Engineer: The surface this binder covers takes in helices, a beta sheet and the C-terminal tail of a PAS domain S-box protein from Leptospira ellinghausenii.

The target sequence is: MLDASIKMALKLFRANQKLKESEEKFMKAFHFTPTPMAIHDFSNRNVFVDCNKAFESIIGYSKDEIIGKTALELGLYVNLEERNEFLNILKEQGFVRNFRNTLKTKAGKELIRYLSLSQMTISNKEHIFSVQTESPIEFFDK

The starting minibinder, 64 residues long, is: SRERIRERLAGLLSDPRARRILRLMRELIERDASPEEIAETLNRNLDAEEIFVFFVLYFVMRSS

The predicted pose of the binder on its target:
């Protein structure tokens, strides 16, 4: 009998209700987290819909300059072939892990970063959640 | 939809690290942690991969 797994799943479902009630606190925590993160609207040309302060600091744009724009419009990708490659991986697999690419900051500085992406549903719409790191991160399924 | 949620939860429950992250999330909710306390807890207890997974799980759970 899957009694323990069912009890765990029901407890997580109840926590999900409380998570929705705690949304403001968790989104504020997202913004304070020092790992550079951003959220894109997959169904609307991958425009930025949110980002944290660590992401602003890396690329040199303010949140007001970022939201509603695409990474292409901001000129963030130096190599468009790299961009096409990770977008194809994302379409095929639903996620991207540790894709090494070059970002260009507002000041024109080029940074090598490892990009990880996950496609997910937020408020019934498809989004992309992104993380940028200086070195590859280890993922669970290894 | 209920069956899809069960399937995703069963997959998450198969990974001990994902279960640890879910327990941490539950603890933060239960003690009504402030945004600063949540961010601080994540940075102390999780590496970058685990923070990524934490927010993926949060967004998946919230949208269910």
């Amino acid at each position: 009998m899957l009694d323990a797994s069912i009890k765990m799943a029901l407890k997580l479902f109840r926590a999900n209700q409380k998570l929705k009630e705690s949304e403001e606190k968790f989104m504020k925590a997202f913004h304070f987290t020092p790992t550079p993160m951003a959220i894109h609207d997959f169904s609307n040309r991958n425009v930025f819909v949110d980002c944290n302060k660590a992401f602003e600091s890396i690329i040199g744009y303010s949140k007001d300059e970022i939201i509603g724009k695409t990474a292409l419009e901001l000129g963030l990708y130096v190599n468009l072939e790299e961009r096409n490659e990770f977008l194809n991986i994302l379409k095929e697999q639903g996620f991207v892990r540790n894709f090494r690419n070059t970002l260009k900051t507002k000041a024109g500085k080029e940074l090598i970063r490892y990009l990880s992406l996950s496609q997910m549903t937020i408020s019934n719409k498809e989004h992309i959640f992104s993380v940028q790191t200086e070195s590859p991160i280890e993922f669970f399924d290894k | 939809s209920r069956e899809r949620i069960r399937e995703r939860l069963a997959g998450l429950l198969s990974d001990p690290r994902a279960r640890r992250i879910l327990r941490l999330m539950r603890e933060l909710i239960e003690r009504d942690a402030s945004p600063e306390e949540i961010a601080e807890t994540l940075n102390r207890n999780l590496d970058a991969e685990e923070i990524f997974v934490f927010f993926v799980l949060y967004f998946v759970m919230r949208s269910s």

Analyst: Every structure and binding verdict here is predicted from a modelled interface, not measured.

Engineer: Binder Y58 rests against target L19 and F26, and binder S63 hydrogen-bonds to the target's T121 backbone. How does Y58→W + S63→G affect recognition?

Analyst: Predicted recognition is essentially the same. W58 adds target E23 and M27, while G63 only grazes T121 and binder R62 loses its backbone hydrogen bond to target N16. Gains and losses may cancel. The starting design remains the current lead.

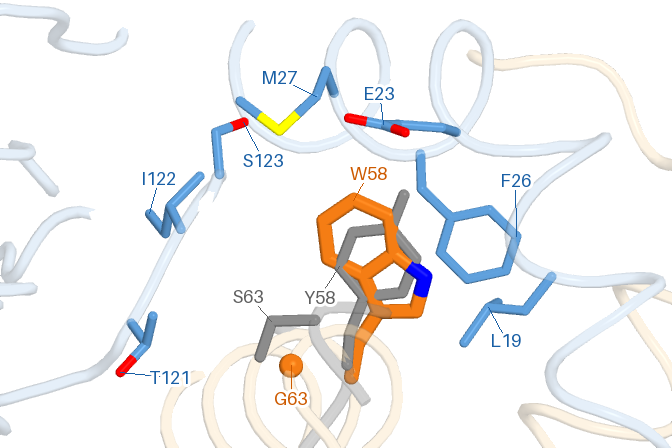
Y58→W + S63→G, with old side chains gray, new ones orange, and target residues including L19, F26 and T121 blue. These views use one predicted model apiece and draw its polar contacts as dashes; the text goes by what most predictions agree on, which may be fewer bonds.

Engineer: Binder I29 and F54 both touch target F26, and I29 also meets target K18 and L19. Will the target be bound less tightly after I29→W + F54→E?

Analyst: Yes, far less tightly in the prediction, with no reliable placement of the binder. Extra bulk or a poorly solvated charge could disrupt the packing around F26.

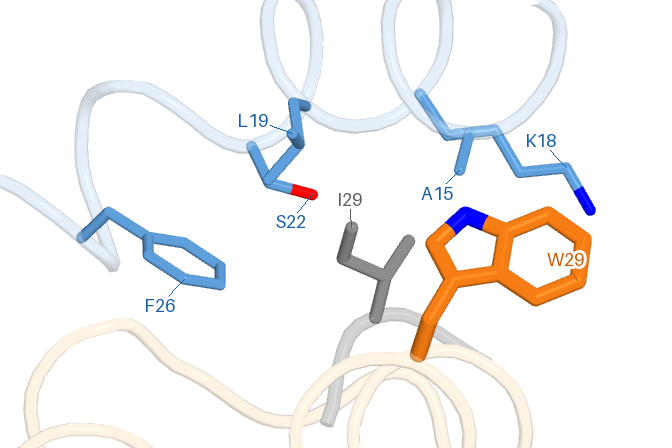
I29→W laid onto the earlier design's pose, beside target K18, L19 and F26.

Engineer: Binder R17 lies against target F140 in the tail, and binder M25 against target L19 and F26. Should R17→E + M25→G enhance or reduce affinity?

Analyst: It is expected to reduce it. The new contacts are uncertain, but glycine removes a hydrophobic side chain and may loosen the binder's second helix, while glutamate may cover F140 poorly.

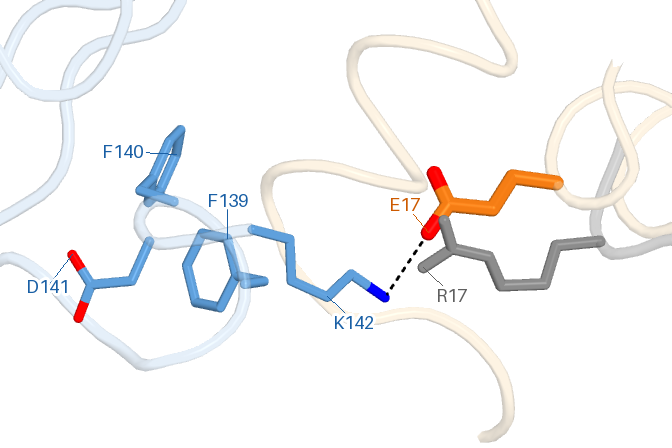
R17→E near target F139, F140 and D141.

Engineer: Would I5→V + R17→Q + E36→A + M61→E make the binder better? I5 has no steady partner. R17 touches target F140, E36 target F32, and M61 target L12, with a backbone hydrogen bond to N16.

Analyst: Probably not; it is predicted to be worse, and no dependable complex emerges. A charge beside hydrophobic L12 is one possible cause among these mutations.

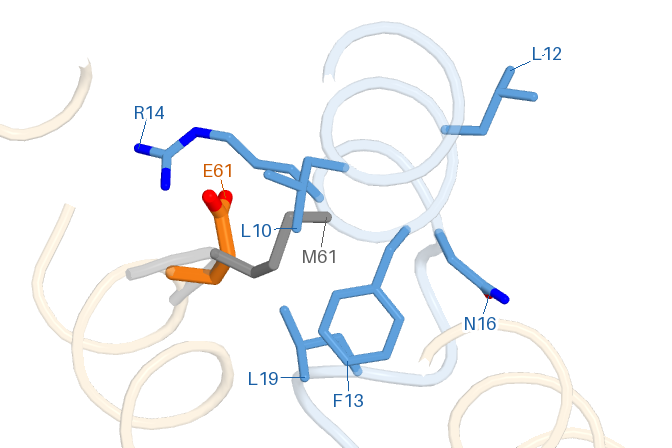
M61→E near target L12, F13 and N16.

Engineer: Binder E30 has no steady contact, while E49 lies along target I137 to F140, hydrogen-bonding to the F139 and F140 backbone. Is binding gained or reduced with E30→Q + E49→N?

Analyst: Neither; predicted binding is unchanged. Q30 stays unengaged, and binder R62 loses its bond to target N16. N49 still follows the tail and bonds to the target's E138 backbone, which may compensate.

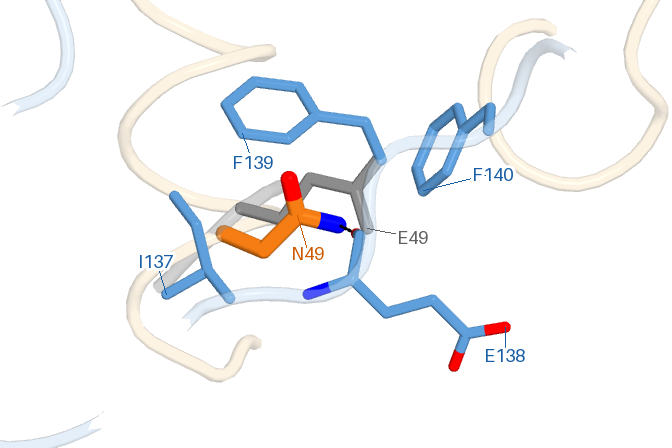
E49→N beside target I137 through F140.

Engineer: Binder R26 sits near target K11, a like charge. Binder R62 forms a salt bridge with target E23 and backbone hydrogen bonds to N16 and K20. Is R26→S + R62→K enhancing, neutral or detrimental for affinity?

Analyst: Detrimental, by prediction. Without a trustworthy arrangement of the chains, the contacts cannot explain why.

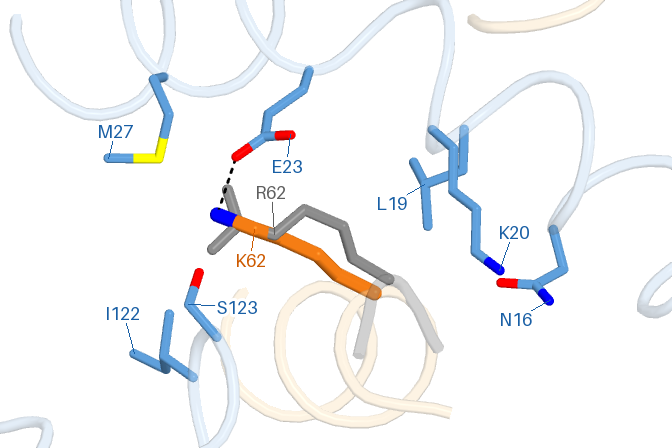
R62→K near target N16, K20 and E23.

Engineer: Binder D32, in a loop, forms a salt bridge with target K25, and binder A48 brushes target T133 and I137. What does D32→A + A48→R do to recognition?

Analyst: Recognition is predicted to suffer, and the binder's position becomes uncertain. Alanine cannot keep the salt bridge, and arginine may fit poorly at 48.

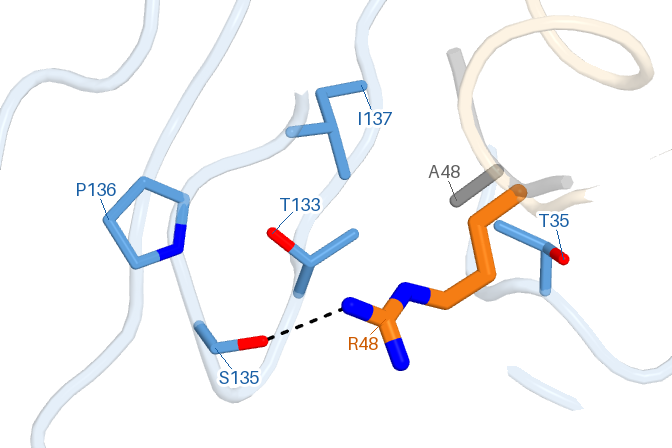
A48→R near target T35, T133 and I137.

Engineer: On the binder's fourth helix, F55 nestles against target F30, M37 and F129, and Y58 against target L19 and F26. Does F55→I + Y58→L loosen binding?

Analyst: Yes, the computed loss is large, with no convincing bound structure. Smaller aliphatic side chains probably cannot fill the space these rings occupy, though either mutation could dominate.

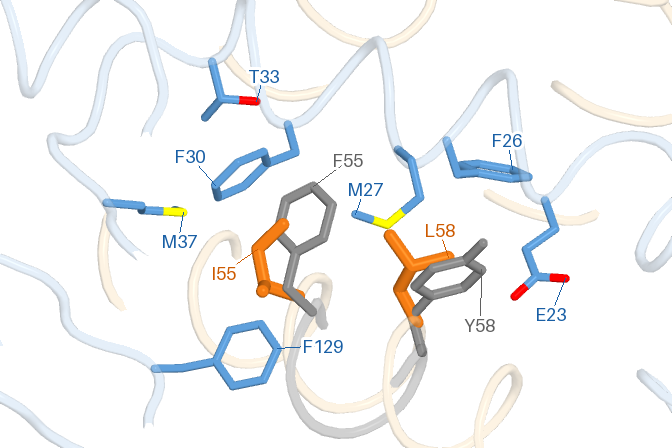
F55→I + Y58→L among target F26, F30, M37 and F129.

Engineer: Binder R17 contacts target F140, and binder L22 contacts target L12. Is R17→K + L22→Y expected to enhance or reduce affinity?

Analyst: It is expected to do neither. K17 keeps F140, perhaps because lysine resembles arginine in reach and charge. Y22 only skims target L12 and A15, and some contacts with target F32 and N16 disappear at no evident cost. The current lead is still the starting design.

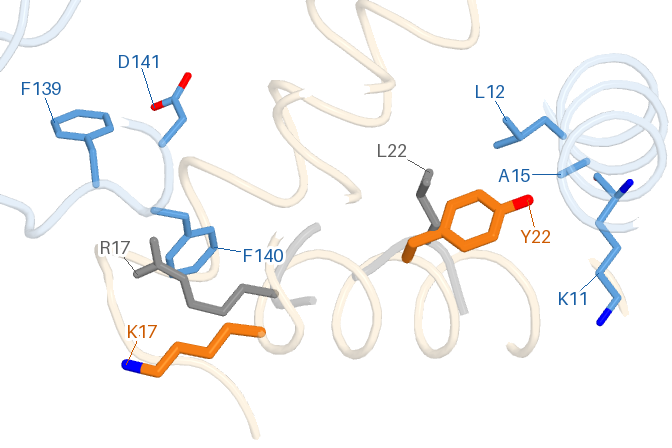
R17→K + L22→Y with target L12, A15 and F140.

Engineer: Would R26→Y + A48→P + V53→T + S64→L improve the binder? R26 is near target K11, and V53 touches target F140. A48 grazes target T133 and I137, and S64 target N16 and K20.

Analyst: Probably, yes; it is predicted to be better and becomes the current lead. Y26 settles against target M8, A9 and L12, T53 keeps F140, and P48 and L64 make only glancing contact. Binder R8 gains a hydrogen bond to the target's Q119 backbone. Trading charge repulsion for packing plausibly helps, but no mutation is isolated.

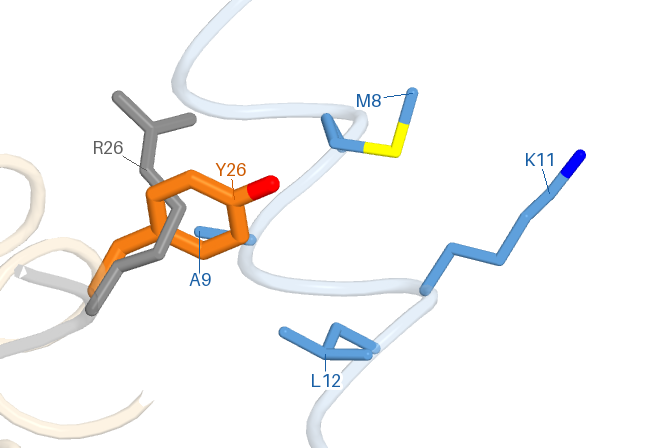
R26→Y beside target M8, A9, K11 and L12.

Engineer: Binder R6, on the first helix, is near the like-charged target R14, and binder R17 still touches target F140. Is binding gained or reduced with R6→F + R17→Y?

Analyst: Reduced, in the prediction. F6 reaches target L10 and F13, but Y17 hardly meets F140, binder D15 leaves it, and binder R8 loses hydrogen bonds to target S118 and Q119. Those losses may outweigh the new packing.

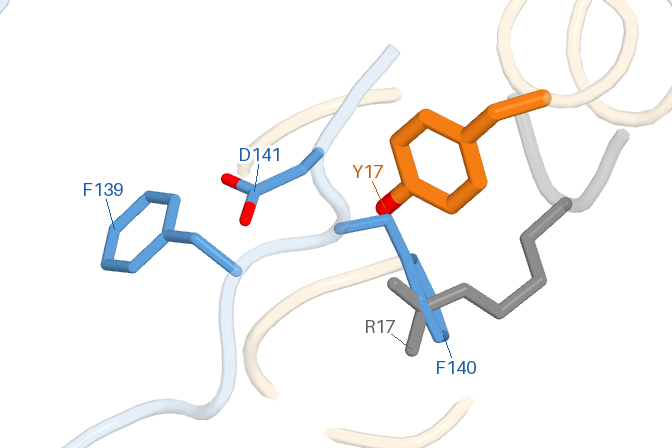
R17→Y beside target F139, F140 and D141.

Engineer: Binder F52 touches target F129, V131 and F139. Binder Y58 touches target F26 and hydrogen-bonds to the E23 backbone. How would you classify F52→Y + Y58→E?

Analyst: Detrimental to predicted affinity. Y52 hydrogen-bonds to target S118 and the F129 backbone but leaves F139. E58 keeps F26 without the backbone bond. A carboxylate beside that ring and the target's acidic E23 may cost more than the new bonds return.

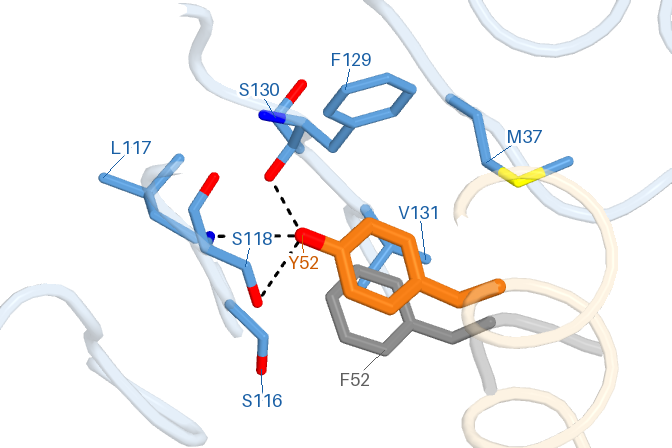
F52→Y with target M37, S118, F129 and V131.

Engineer: Binder E49 follows the target's tail, bonding to its F139 backbone, and binder T53 touches target F140. How does recognition respond to E49→F + T53→F?

Analyst: It looks essentially the same in the prediction, so the current lead stays. Both rings contact the tail, but the backbone bond goes, as do binder R8's bonds to target S118 and Q119. Added hydrophobic surface may merely offset them.

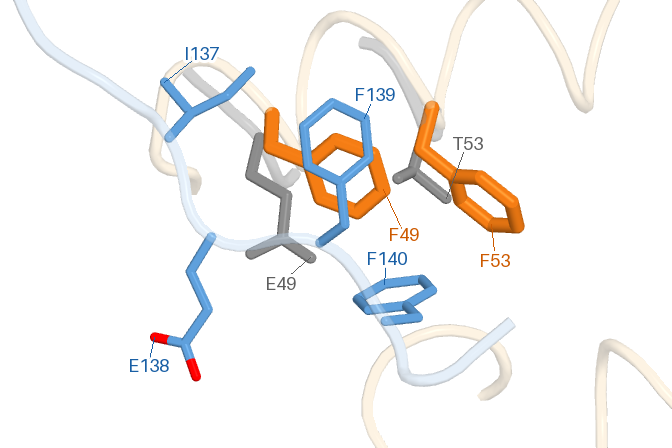
E49→F + T53→F along target I137 through F140.

Engineer: Binder V56 contacts M120 and F129 on the target's sheet, and binder R62 has its salt bridge with target E23. Is the target held less tightly after V56→Y + R62→L?

Analyst: No, more tightly as modelled, making this the current lead. Y56 meets target S118 and F129, while L62 lies against target L19, K20 and E23. Binder E30 gains a salt bridge with target K18. Broader packing, including along the carbon stems of charged residues, may repay the lost bridge, although the mutations' shares are unknown.

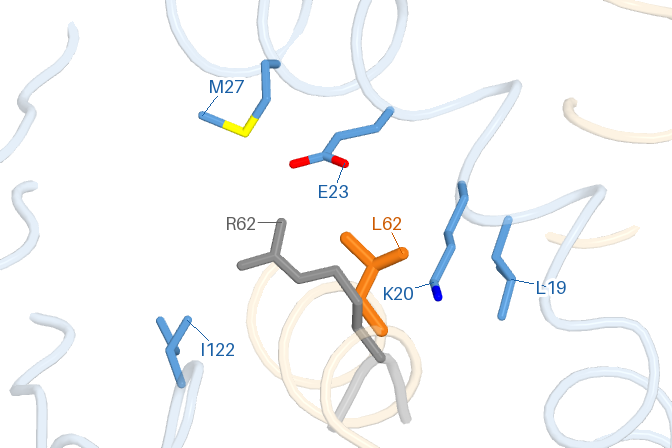
R62→L against target L19, K20 and E23.

Engineer: Binder A18 touches target F140, and binder P48 scarcely reaches target T35. Should A18→G + P48→D enhance or reduce affinity?

Analyst: It is expected to enhance it, and this becomes the current lead. G18 largely releases F140, but D48 hydrogen-bonds to T35 and sits against it and target T133. Binder R8 regains target S118, and binder I5 meets target M120. Aspartate pairing with threonine is a plausible reason, though glycine may contribute.

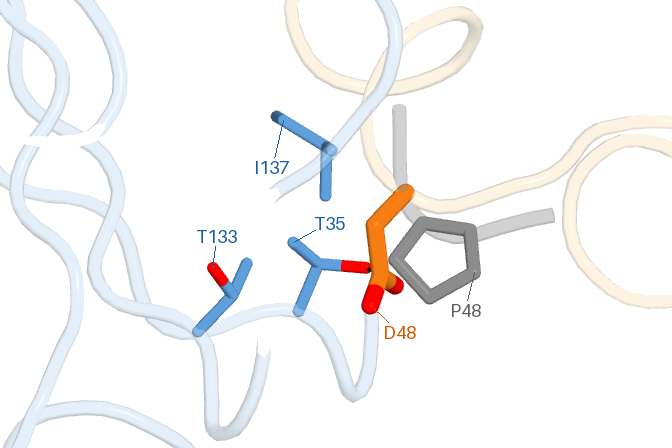
P48→D beside target T35, T133 and I137.

Engineer: Would S1→M + G18→D + Y26→R + Y58→F make the binder better? S1 grazes target Q119 and E126, G18 grazes target F140, and Y26 touches target L12. Y58 contacts target L19 and F26, hydrogen-bonding to S22 and the L19 and E23 backbone.

Analyst: Probably not; the prediction is worse. M1 finds target L10, D18 has no steady partner, and R26 returns positive charge beside target K11. F58 still packs but lacks the hydroxyl, and binder R8 loses target S118 and D141. Repulsion and lost polar bonds could both matter.

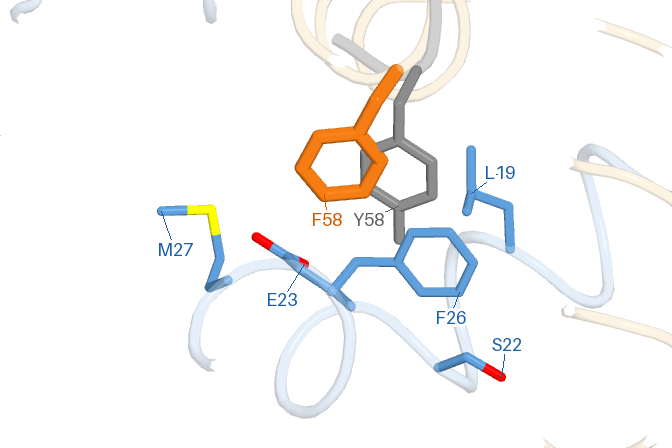
Y58→F among target L19, S22, E23 and F26.

Engineer: Which design comes out best overall?

Analyst: The one carrying A18→G + R26→Y + A48→D + V53→T + V56→Y + R62→L + S64→L. It is predicted to bind far better than the start, with a confidently modelled interface.

Its sequence is: SRERIRERLAGLLSDPRGRRILRLMYELIERDASPEEIAETLNRNLDDEEIFTFFYLYFVMLSL

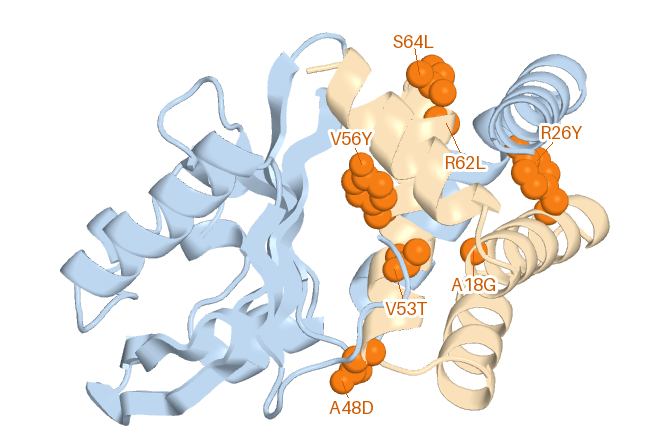
The final complex, with the target pale blue, the binder pale orange, and side chains that differ from the start as orange spheres.

Engineer: What does this target want from a binder?

Analyst: The predictions favor an aromatic fourth helix, with binder F52, F55, Y56 and F59 around target F129, and binder F54 and Y58 on target F26, supported by binder M25 and I29. Around that core, they favor tyrosine at binder position 26, leucine at 62, and a short hydrogen-bond acceptor at 48 facing target T35. The best design also keeps a long positive side chain at 17 against target F140, binder D32 paired with target K25, and binder R8 bonded to target S118. Binder positions 49 and 53 appear tolerant.

Since every trial combines mutations, these preferences are inferences. With that caution, the predictions argue against shrinking the core side chains, putting acids at binder positions 54, 58 or 61, or placing positive charge beside target K11.